The site on this Tox-PL domain-containing protein from Chitinophaga fulva posed a mixed chemical problem. A nanobody had to cover aromatic side chains on a helix, satisfy the backbone of a strand carrying both positive and negative charges, and fit a neighbouring, partly hydrophobic surface. Nothing was measured in a lab: the structures and the effect of each edit were all computed predictions.

Target: MEKGRAPSFLENYFGRKFTYNLTIDQIKGRVGKPGDLGIVISIRGGGSAHVFNIYNNRGIIQFLDAQTGKVANLKDNYKVFGLLRTN

Starting nanobody: QVQLVESGGGLVQAGGSLRLSCAASGSVFSNPIVGWYRQAPGKQRELVATINAYGLTSYADSVKGRFTISRDNAKNTVYLQMNSLKPEDTAVYYCRHLQLYGSDASLYWGQGTQVTVSS

Predicted complex (target, then binder):
Amino acid sequence: MEKGRAPSFLENYFGRKFTYNLTIDQIKGRVGKPGDLGIVISIRGGGSAHVFNIYNNRGIIQFLDAQTGKVANLKDNYKVFGLLRTN
Amino acid sequence: QVQLVESGGGLVQAGGSLRLSCAASGSVFSNPIVGWYRQAPGKQRELVATINAYGLTSYADSVKGRFTISRDNAKNTVYLQMNSLKPEDTAVYYCRHLQLYGSDASLYWGQGTQVTVSS
């Protein structure tokens, strides 16, 4: 078992890098095909971060909380968004 | 904590099939991503397939159409069904769980299972 920060562990796990400083619309454009998957990192002004899954479900883009699997709250004072595509 | 045991590897002729299992014990399903990696001698580790908490899957281009990852939550087990095996699939296969907690992560892995595909 190894513990650490989610962004670096995700990048190492998938062999890909987060792209930061995206708007939500830019993120949606990067998962524009049905079946597209990714992980969104959302960073508050104080530096705290949360990760969400993003999934294009037959043209409907869903943001889902990575821990609970429920609809993510994107209105929680986030300043910076990043995306890592997983497929 | 989580303990992972891979099984199901072995020697098989080209064109054959194997099913790998990754059995987990302990506190599983706090939203893990589960993936199968493989590493052949002298090569870099390759991410082969992943399955997330929602059952959504992804595959490396080299195995699409031949391999299927699936999960049985009742048994805390993830499977990799490998069909139409090729000598190039020869490797040690590793199962890895990535559990996410807000901005933190825990990574768990097993010891691996050898797959050898003869021509």

Numbering is sequential along each chain, not by an antibody scheme. Initially, the binder's CDR1, framework and parts of the other loops surrounded target Y13 and F14. CDR3 paired with the target strand around E2 to R5, and CDR2 lay against target L37, Y55 and L64.

## Candidate 1: Y54K/G102A

In CDR2, Y54 lay against target L64 and G69 and hydrogen-bonded to the D65 backbone, while G102 in CDR3 only grazed the target. The pair gave a large predicted loss and was dropped. No reliable pose emerged, so contacts could not explain it.

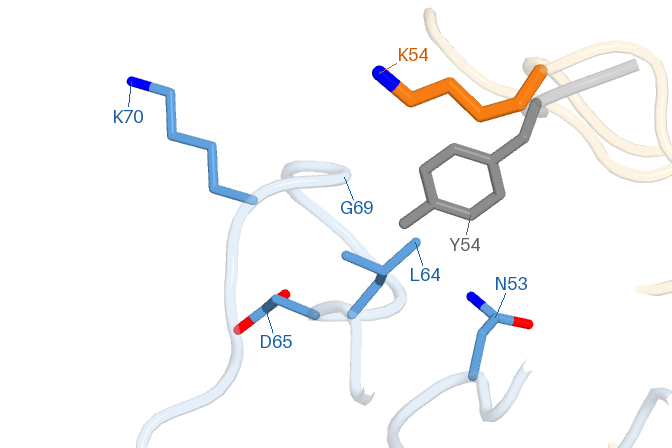
Y54K laid onto the earlier pose near target L64, D65 and G69, with the old side chain gray, the new one orange and target residues blue. In every panel, a dashed line is a polar contact in that particular model; some don't hold up in repeat predictions, and the text doesn't count them.

## Candidate 2: G55N/S103L

G55 in CDR2 had no lasting contact. S103 in CDR3 hydrogen-bonded to target R5 and the A6 backbone and touched A49. The pair was predicted to be advantageous and became the working design. L103 kept the backbone bond and traded the R5 bond for packing against target P7, while N55 stayed unengaged. Neither edit could be credited alone.

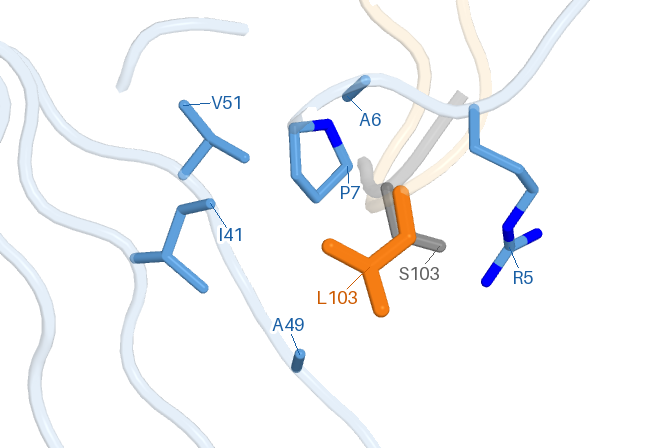
S103L beside target R5, A6, P7 and A49.

## Candidate 3: Y54F/L107D

Binder Y54 now hydrogen-bonded to the backbones of target D65 and G69. L107 in CDR3 paired with the target E2 backbone and touched F9 and Y13. The edits were expected to enhance affinity and were carried forward.

F54 rested on target L64, D65, A66 and G69. D107 kept the backbone pairing, despite the like charge of E2, but left Y13, which gained hydrogen bonds to binder T50 and the V34 backbone. Better seating of Y13 may have contributed, though the edits were not separated.

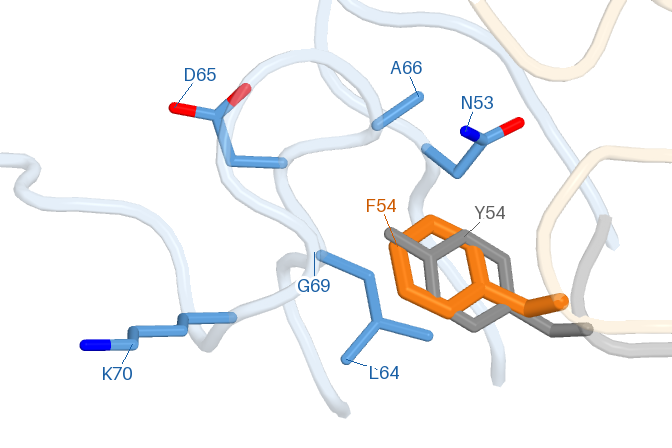
Y54F against target L64, D65, A66 and G69.

## Candidate 4: D107S

Binder D107 lay against target E2 and F9, putting two acids close together. Serine brought a large predicted loss, so aspartate stayed. S107 removed the charge pairing and added a hydrogen bond to E2, but binder V34 and T50 lost their bonds to target Y13. The local improvement was apparently outweighed by changes at the helix.

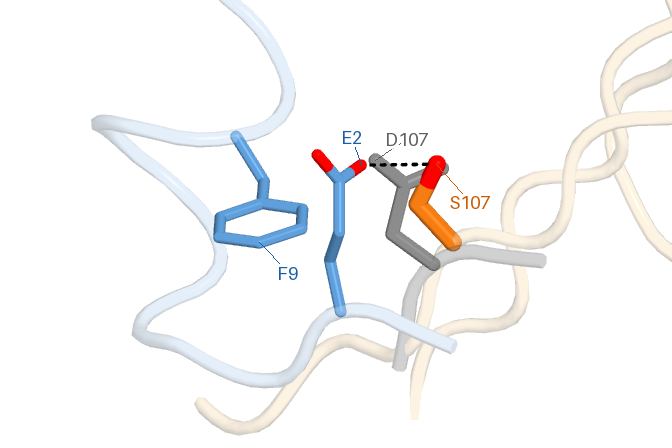
D107S next to target E2 and F9.

## Candidate 5: A105W/D107G

In CDR3, A105 paired with the target G4 backbone and touched A6 and F9, while D107 paired with E2. The combination was predicted to be severely damaging and was discarded. W105 spread along the target strand, G107 lost contact with F9, and binder I33, V34 and G35 lost contacts with Y13. Either the added bulk or the missing aspartate could have shifted the binder.

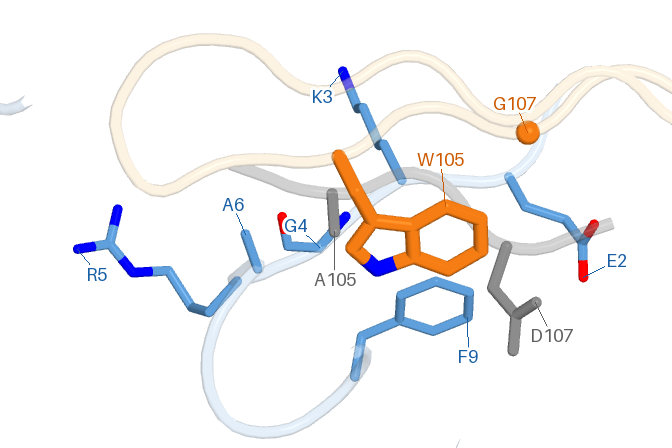
A105W/D107G along target E2 to A6 and F9.

## Candidate 6: N52M

N52 in CDR2 hydrogen-bonded to target N53. Methionine produced a predicted gain and entered the working design. M52 only brushed target F14, L37, I39, N53 and T86, but binder N31 and A53 gained contacts with target A66, and T50 with F14. A flexible nonpolar side chain may have suited this largely hydrophobic patch and let its neighbours settle.

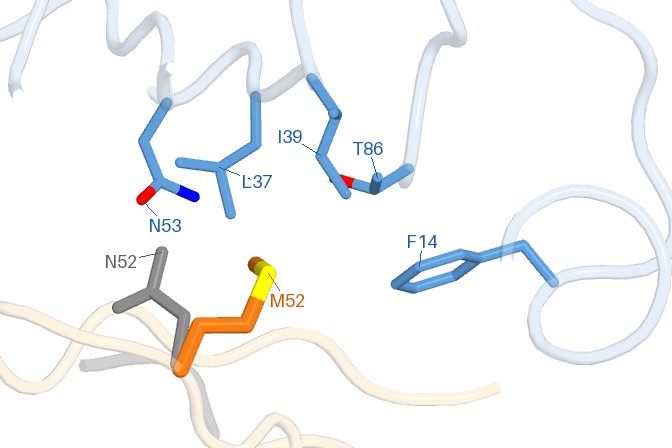
N52M near target F14, L37, I39 and N53.

## Candidate 7: F54V/L103F

Binder F54 covered target L64, D65, A66 and G69, while L103 touched R5, P7, I41 and A49. The pair was expected to reduce affinity and was not kept. F103 retained the same partners, whereas V54 reached only G69. Lost aromatic coverage at 54 was the likelier cause, though it was not isolated.

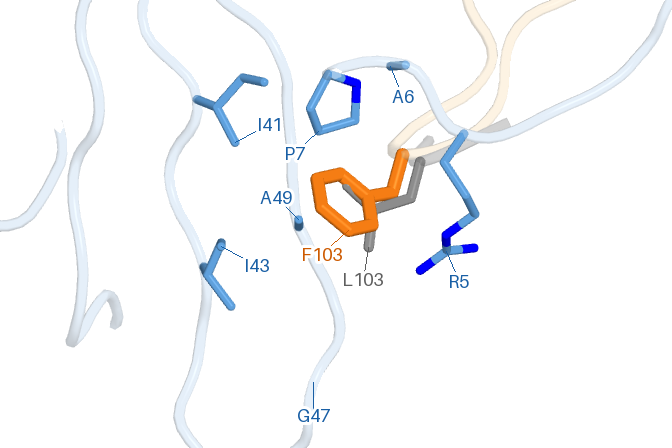
L103F among target R5, P7, I41 and A49.

## Candidate 8: L56K/A105V

L56 in CDR2 touched target L37, N53 and Y55, and binder A105 sat against A6 and F9. A large predicted loss left the working design unchanged. K56 hydrogen-bonded to target Y55 and V105 added contact with G4, but binder V34 and G35 lost their bonds to Y13. A charge beside L37 or a branched residue against the strand could have been responsible.

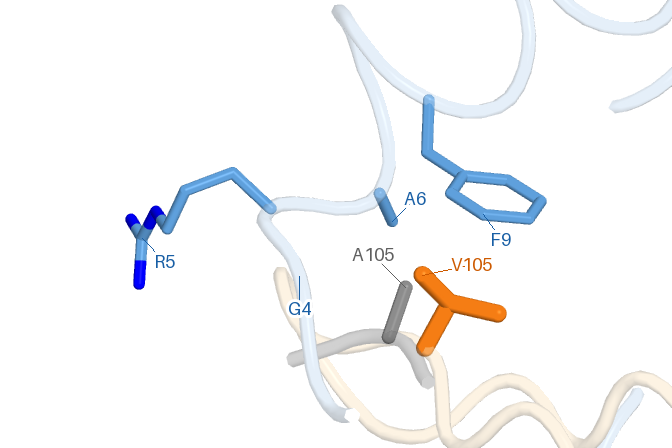
A105V beside target G4, A6 and F9.

## Candidate 9: G35N/D104W

The backbone of G35 in CDR1 bonded to target Y13, and D104 in CDR3 formed a salt bridge with target R5. The edits were predicted to be highly damaging and were dropped. N35 bonded to Y13, but binder V34 and Y37 no longer did. W104 lay along target K3 to R5 without the salt bridge. Crowding and lost charge pairing were both plausible causes.

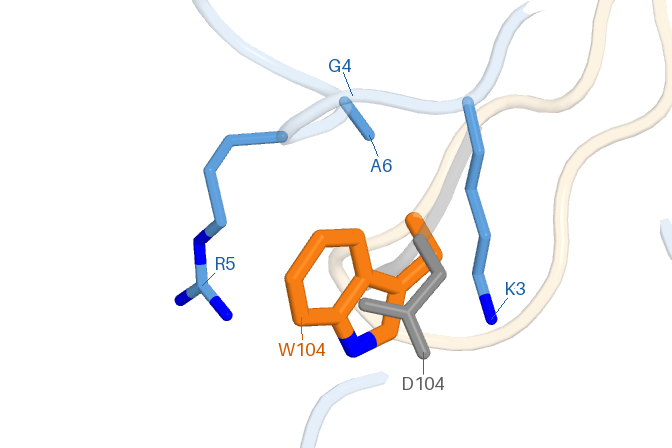
D104W beside target K3, G4 and R5.

## Candidate 10: T57F/D107Y

T57 in CDR2 skimmed target L37, while binder D107 contacted E2 and F9. The result was a predicted loss, and neither edit was kept. F57 remained peripheral. Y107 packed against target F9 and Y13 and added hydrogen bonds to their backbones and to N12. These richer contacts did not explain the outcome.

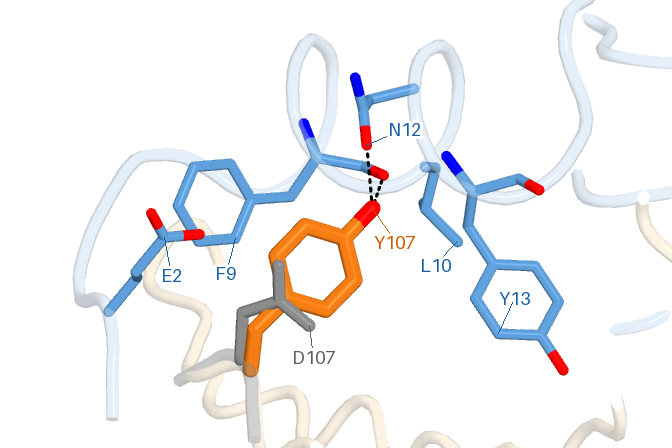
D107Y near target E2, F9, N12 and Y13.

## Candidate 11: V34P

V34 in CDR1 bonded through its backbone to target Y13. Proline was expected to reduce affinity and was set aside. The bond survived, although binder T50 lost contact with target F14. The constrained proline backbone may have distorted this part of the binder.

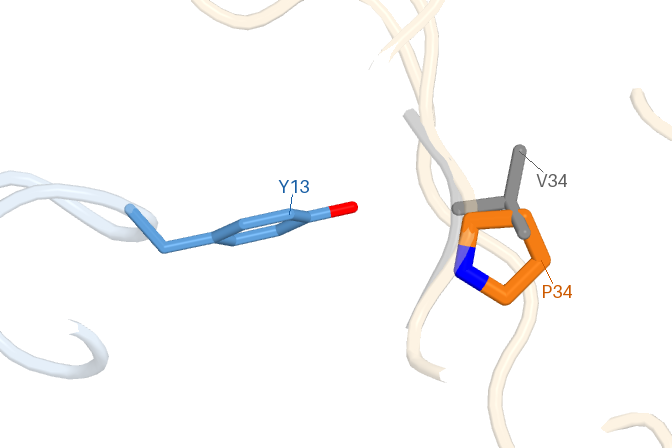
V34P beside target Y13.

## Candidate 12: S106T

S106 in CDR3 made only glancing contact with target E2 and K3. Threonine was predicted to be tolerated, without a gain, so serine stayed. T106 reached target M1, while binder A105 lost contact with A6. This peripheral position seemed to have room for a methyl group.

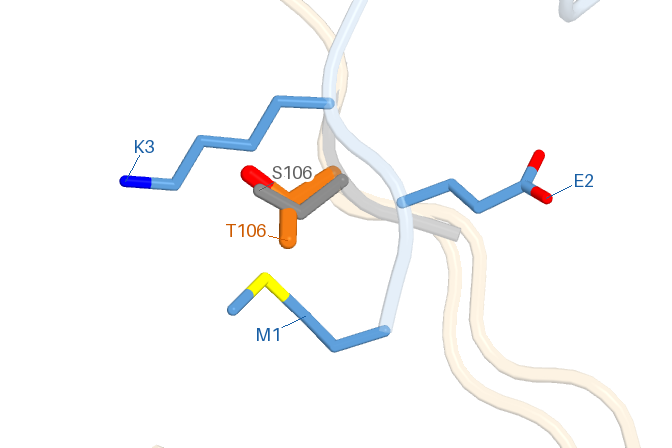
S106T near target M1, E2 and K3.

## Candidate 13: G35L

Binder G35 met target Y13 through a backbone hydrogen bond. Leucine caused a large predicted loss and was rejected. L35 pressed against Y13 and F14, but that bond disappeared, as did the Y13 contacts of binder I33, V34 and L47. Glycine probably left space that the target ring needed.

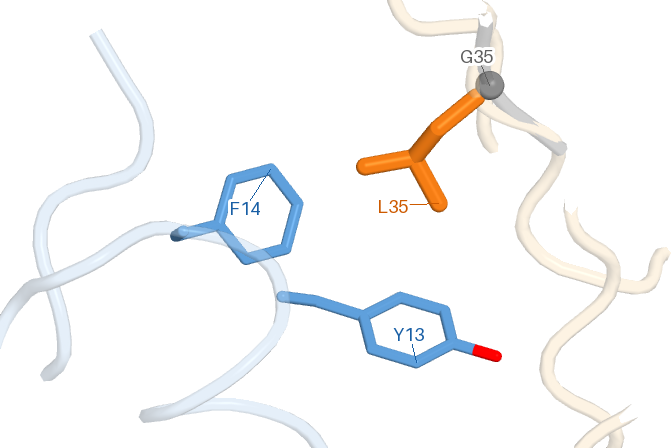
G35L against target Y13 and F14.

## Candidate 14: V34I/Y101L

Binder V34 bonded to target Y13, while Y101 in CDR3 scarcely reached Q67. Predicted affinity was essentially unchanged, and the pair was not adopted. I34 preserved the backbone bond and L101 had no persistent partner, consistent with one conservative edit and one at the margin.

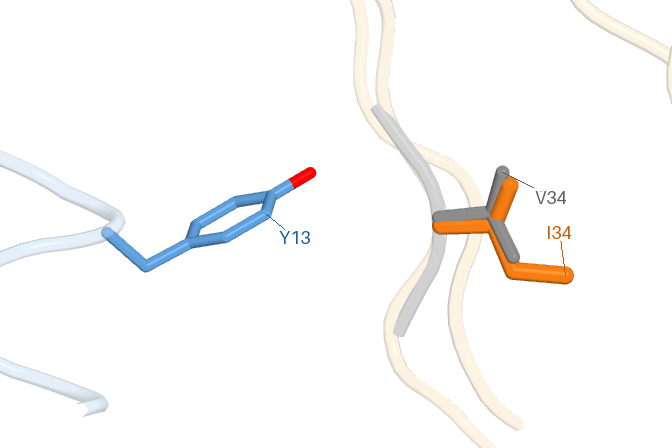
V34I next to target Y13.

## Candidate 15: L103D

Binder L103 lay against target R5, P7, I41 and A49 and paired with the A6 backbone. Aspartate was predicted to be neutral, and leucine remained. D103 kept the backbone bond and the A49 contact and formed a salt bridge with R5, which may have offset any cost of reduced packing.

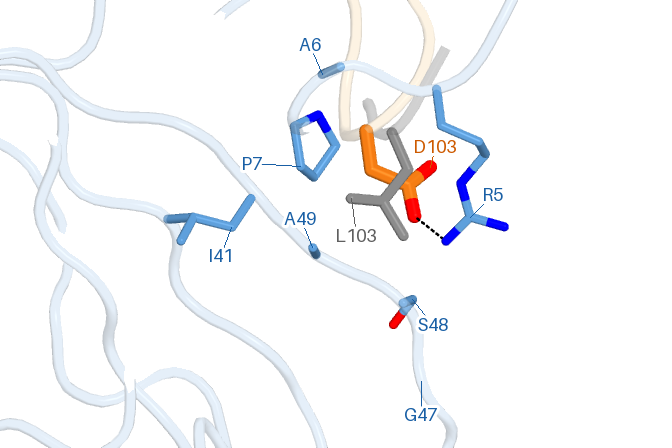
L103D near target R5, A6 and A49.

## Candidate 16: A105Y/D107H

Binder A105 and D107 paired with target G4 and E2, respectively, and both touched F9. The edits were expected to reduce affinity sharply and were discarded. Both backbone pairings survived and Y105 covered more of the strand, but binder V34 and G35 lost their bonds to target Y13. Changes along the strand again seemed to disturb the fit at the helix.

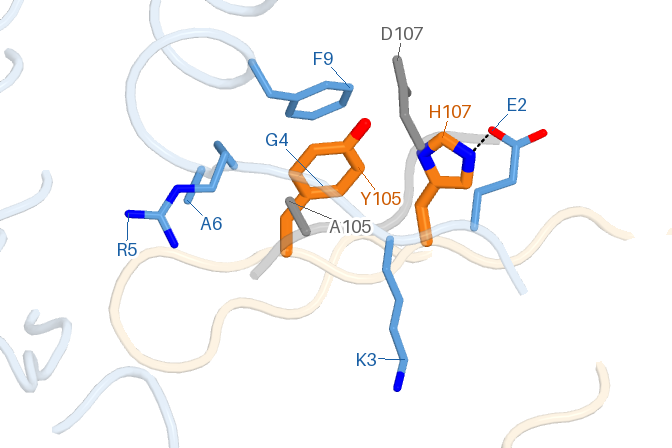
A105Y/D107H along target E2 to A6 and F9.

## Candidate 17: R96L/S106K

R96 in CDR3 hydrogen-bonded to target N12 and lay against Y13, while binder S106 brushed E2 and K3. The pair gave a large predicted loss and was not retained. L96 still touched Y13 but lost the N12 bond, K106 contacted target M1 and K3, and binder V34 released Y13. Removing arginine's polar reach or placing lysine beside K3 could have been costly.

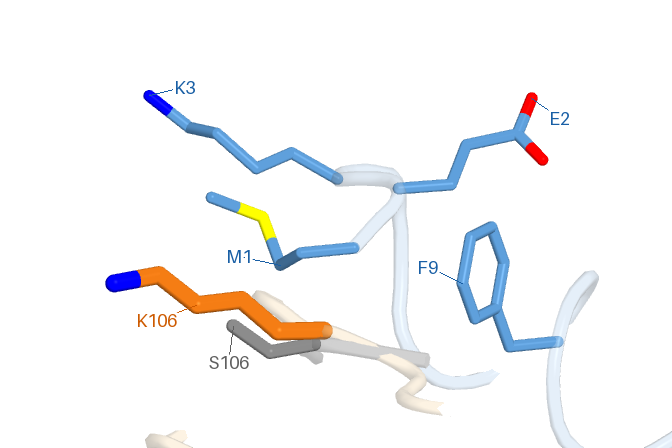
S106K near target M1, E2 and K3.

## Candidate 18: L103S

This edit restored the original serine where binder L103 touched target R5, P7, I41 and A49. It was predicted to be tolerated, with no real change, and the working design kept leucine. S103 retained only the backbone bond to A6, suggesting that this bond mattered more than the side chain. The result also cautioned against crediting leucine for the gain in candidate 2.

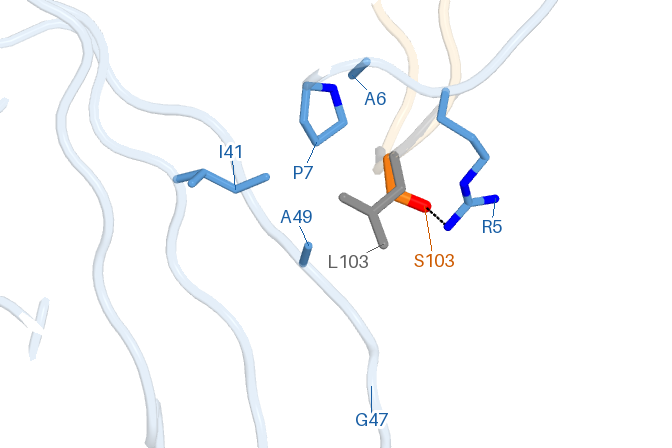
L103S beside target R5, A6, P7 and A49.

## The resulting design

The best design carried N52M/Y54F/G55N/S103L/L107D. It showed a large predicted gain over the start, with a confidently modelled interface.

Final nanobody: QVQLVESGGGLVQAGGSLRLSCAASGSVFSNPIVGWYRQAPGKQRELVATIMAFNLTSYADSVKGRFTISRDNAKNTVYLQMNSLKPEDTAVYYCRHLQLYGLDASDYWGQGTQVTVSS

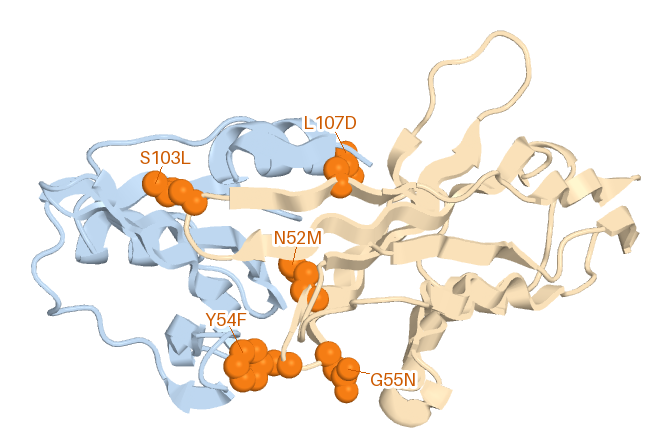
The whole final complex, with the target pale blue, the binder pale orange and side chains that differ from the start as orange spheres.

## What this target wants from a binder

The predictions favored a close fit around target Y13 and F14, supplied by binder I33, V34, G35, Y37, L47, T50, R96 and L98. Every large loss with a reliable pose lacked the V34 backbone bond to Y13, although that bond may have marked a good fit without causing it. Glycine was favored at 35 and valine or isoleucine at 34.

Along the target strand, the predictions favored backbone pairing through binder 103, 105 and 107, with alanine at 105, aspartate at 107 and D104 facing target R5. Position 103 accepted leucine, aspartate or serine. In CDR2, the favored set was methionine at 52, phenylalanine at 54 and leucine at 56. The evidence for binder 54, 56, 96, 104 and 105 came only from paired edits.

The clearest choices to avoid were leucine at 35, proline at 34 and serine at 107. Candidates that enlarged 105, put lysine at 54 or 56, or removed R96 or D104 also fared poorly. Extra local contacts brought no predicted benefit when the fit around target Y13 was lost.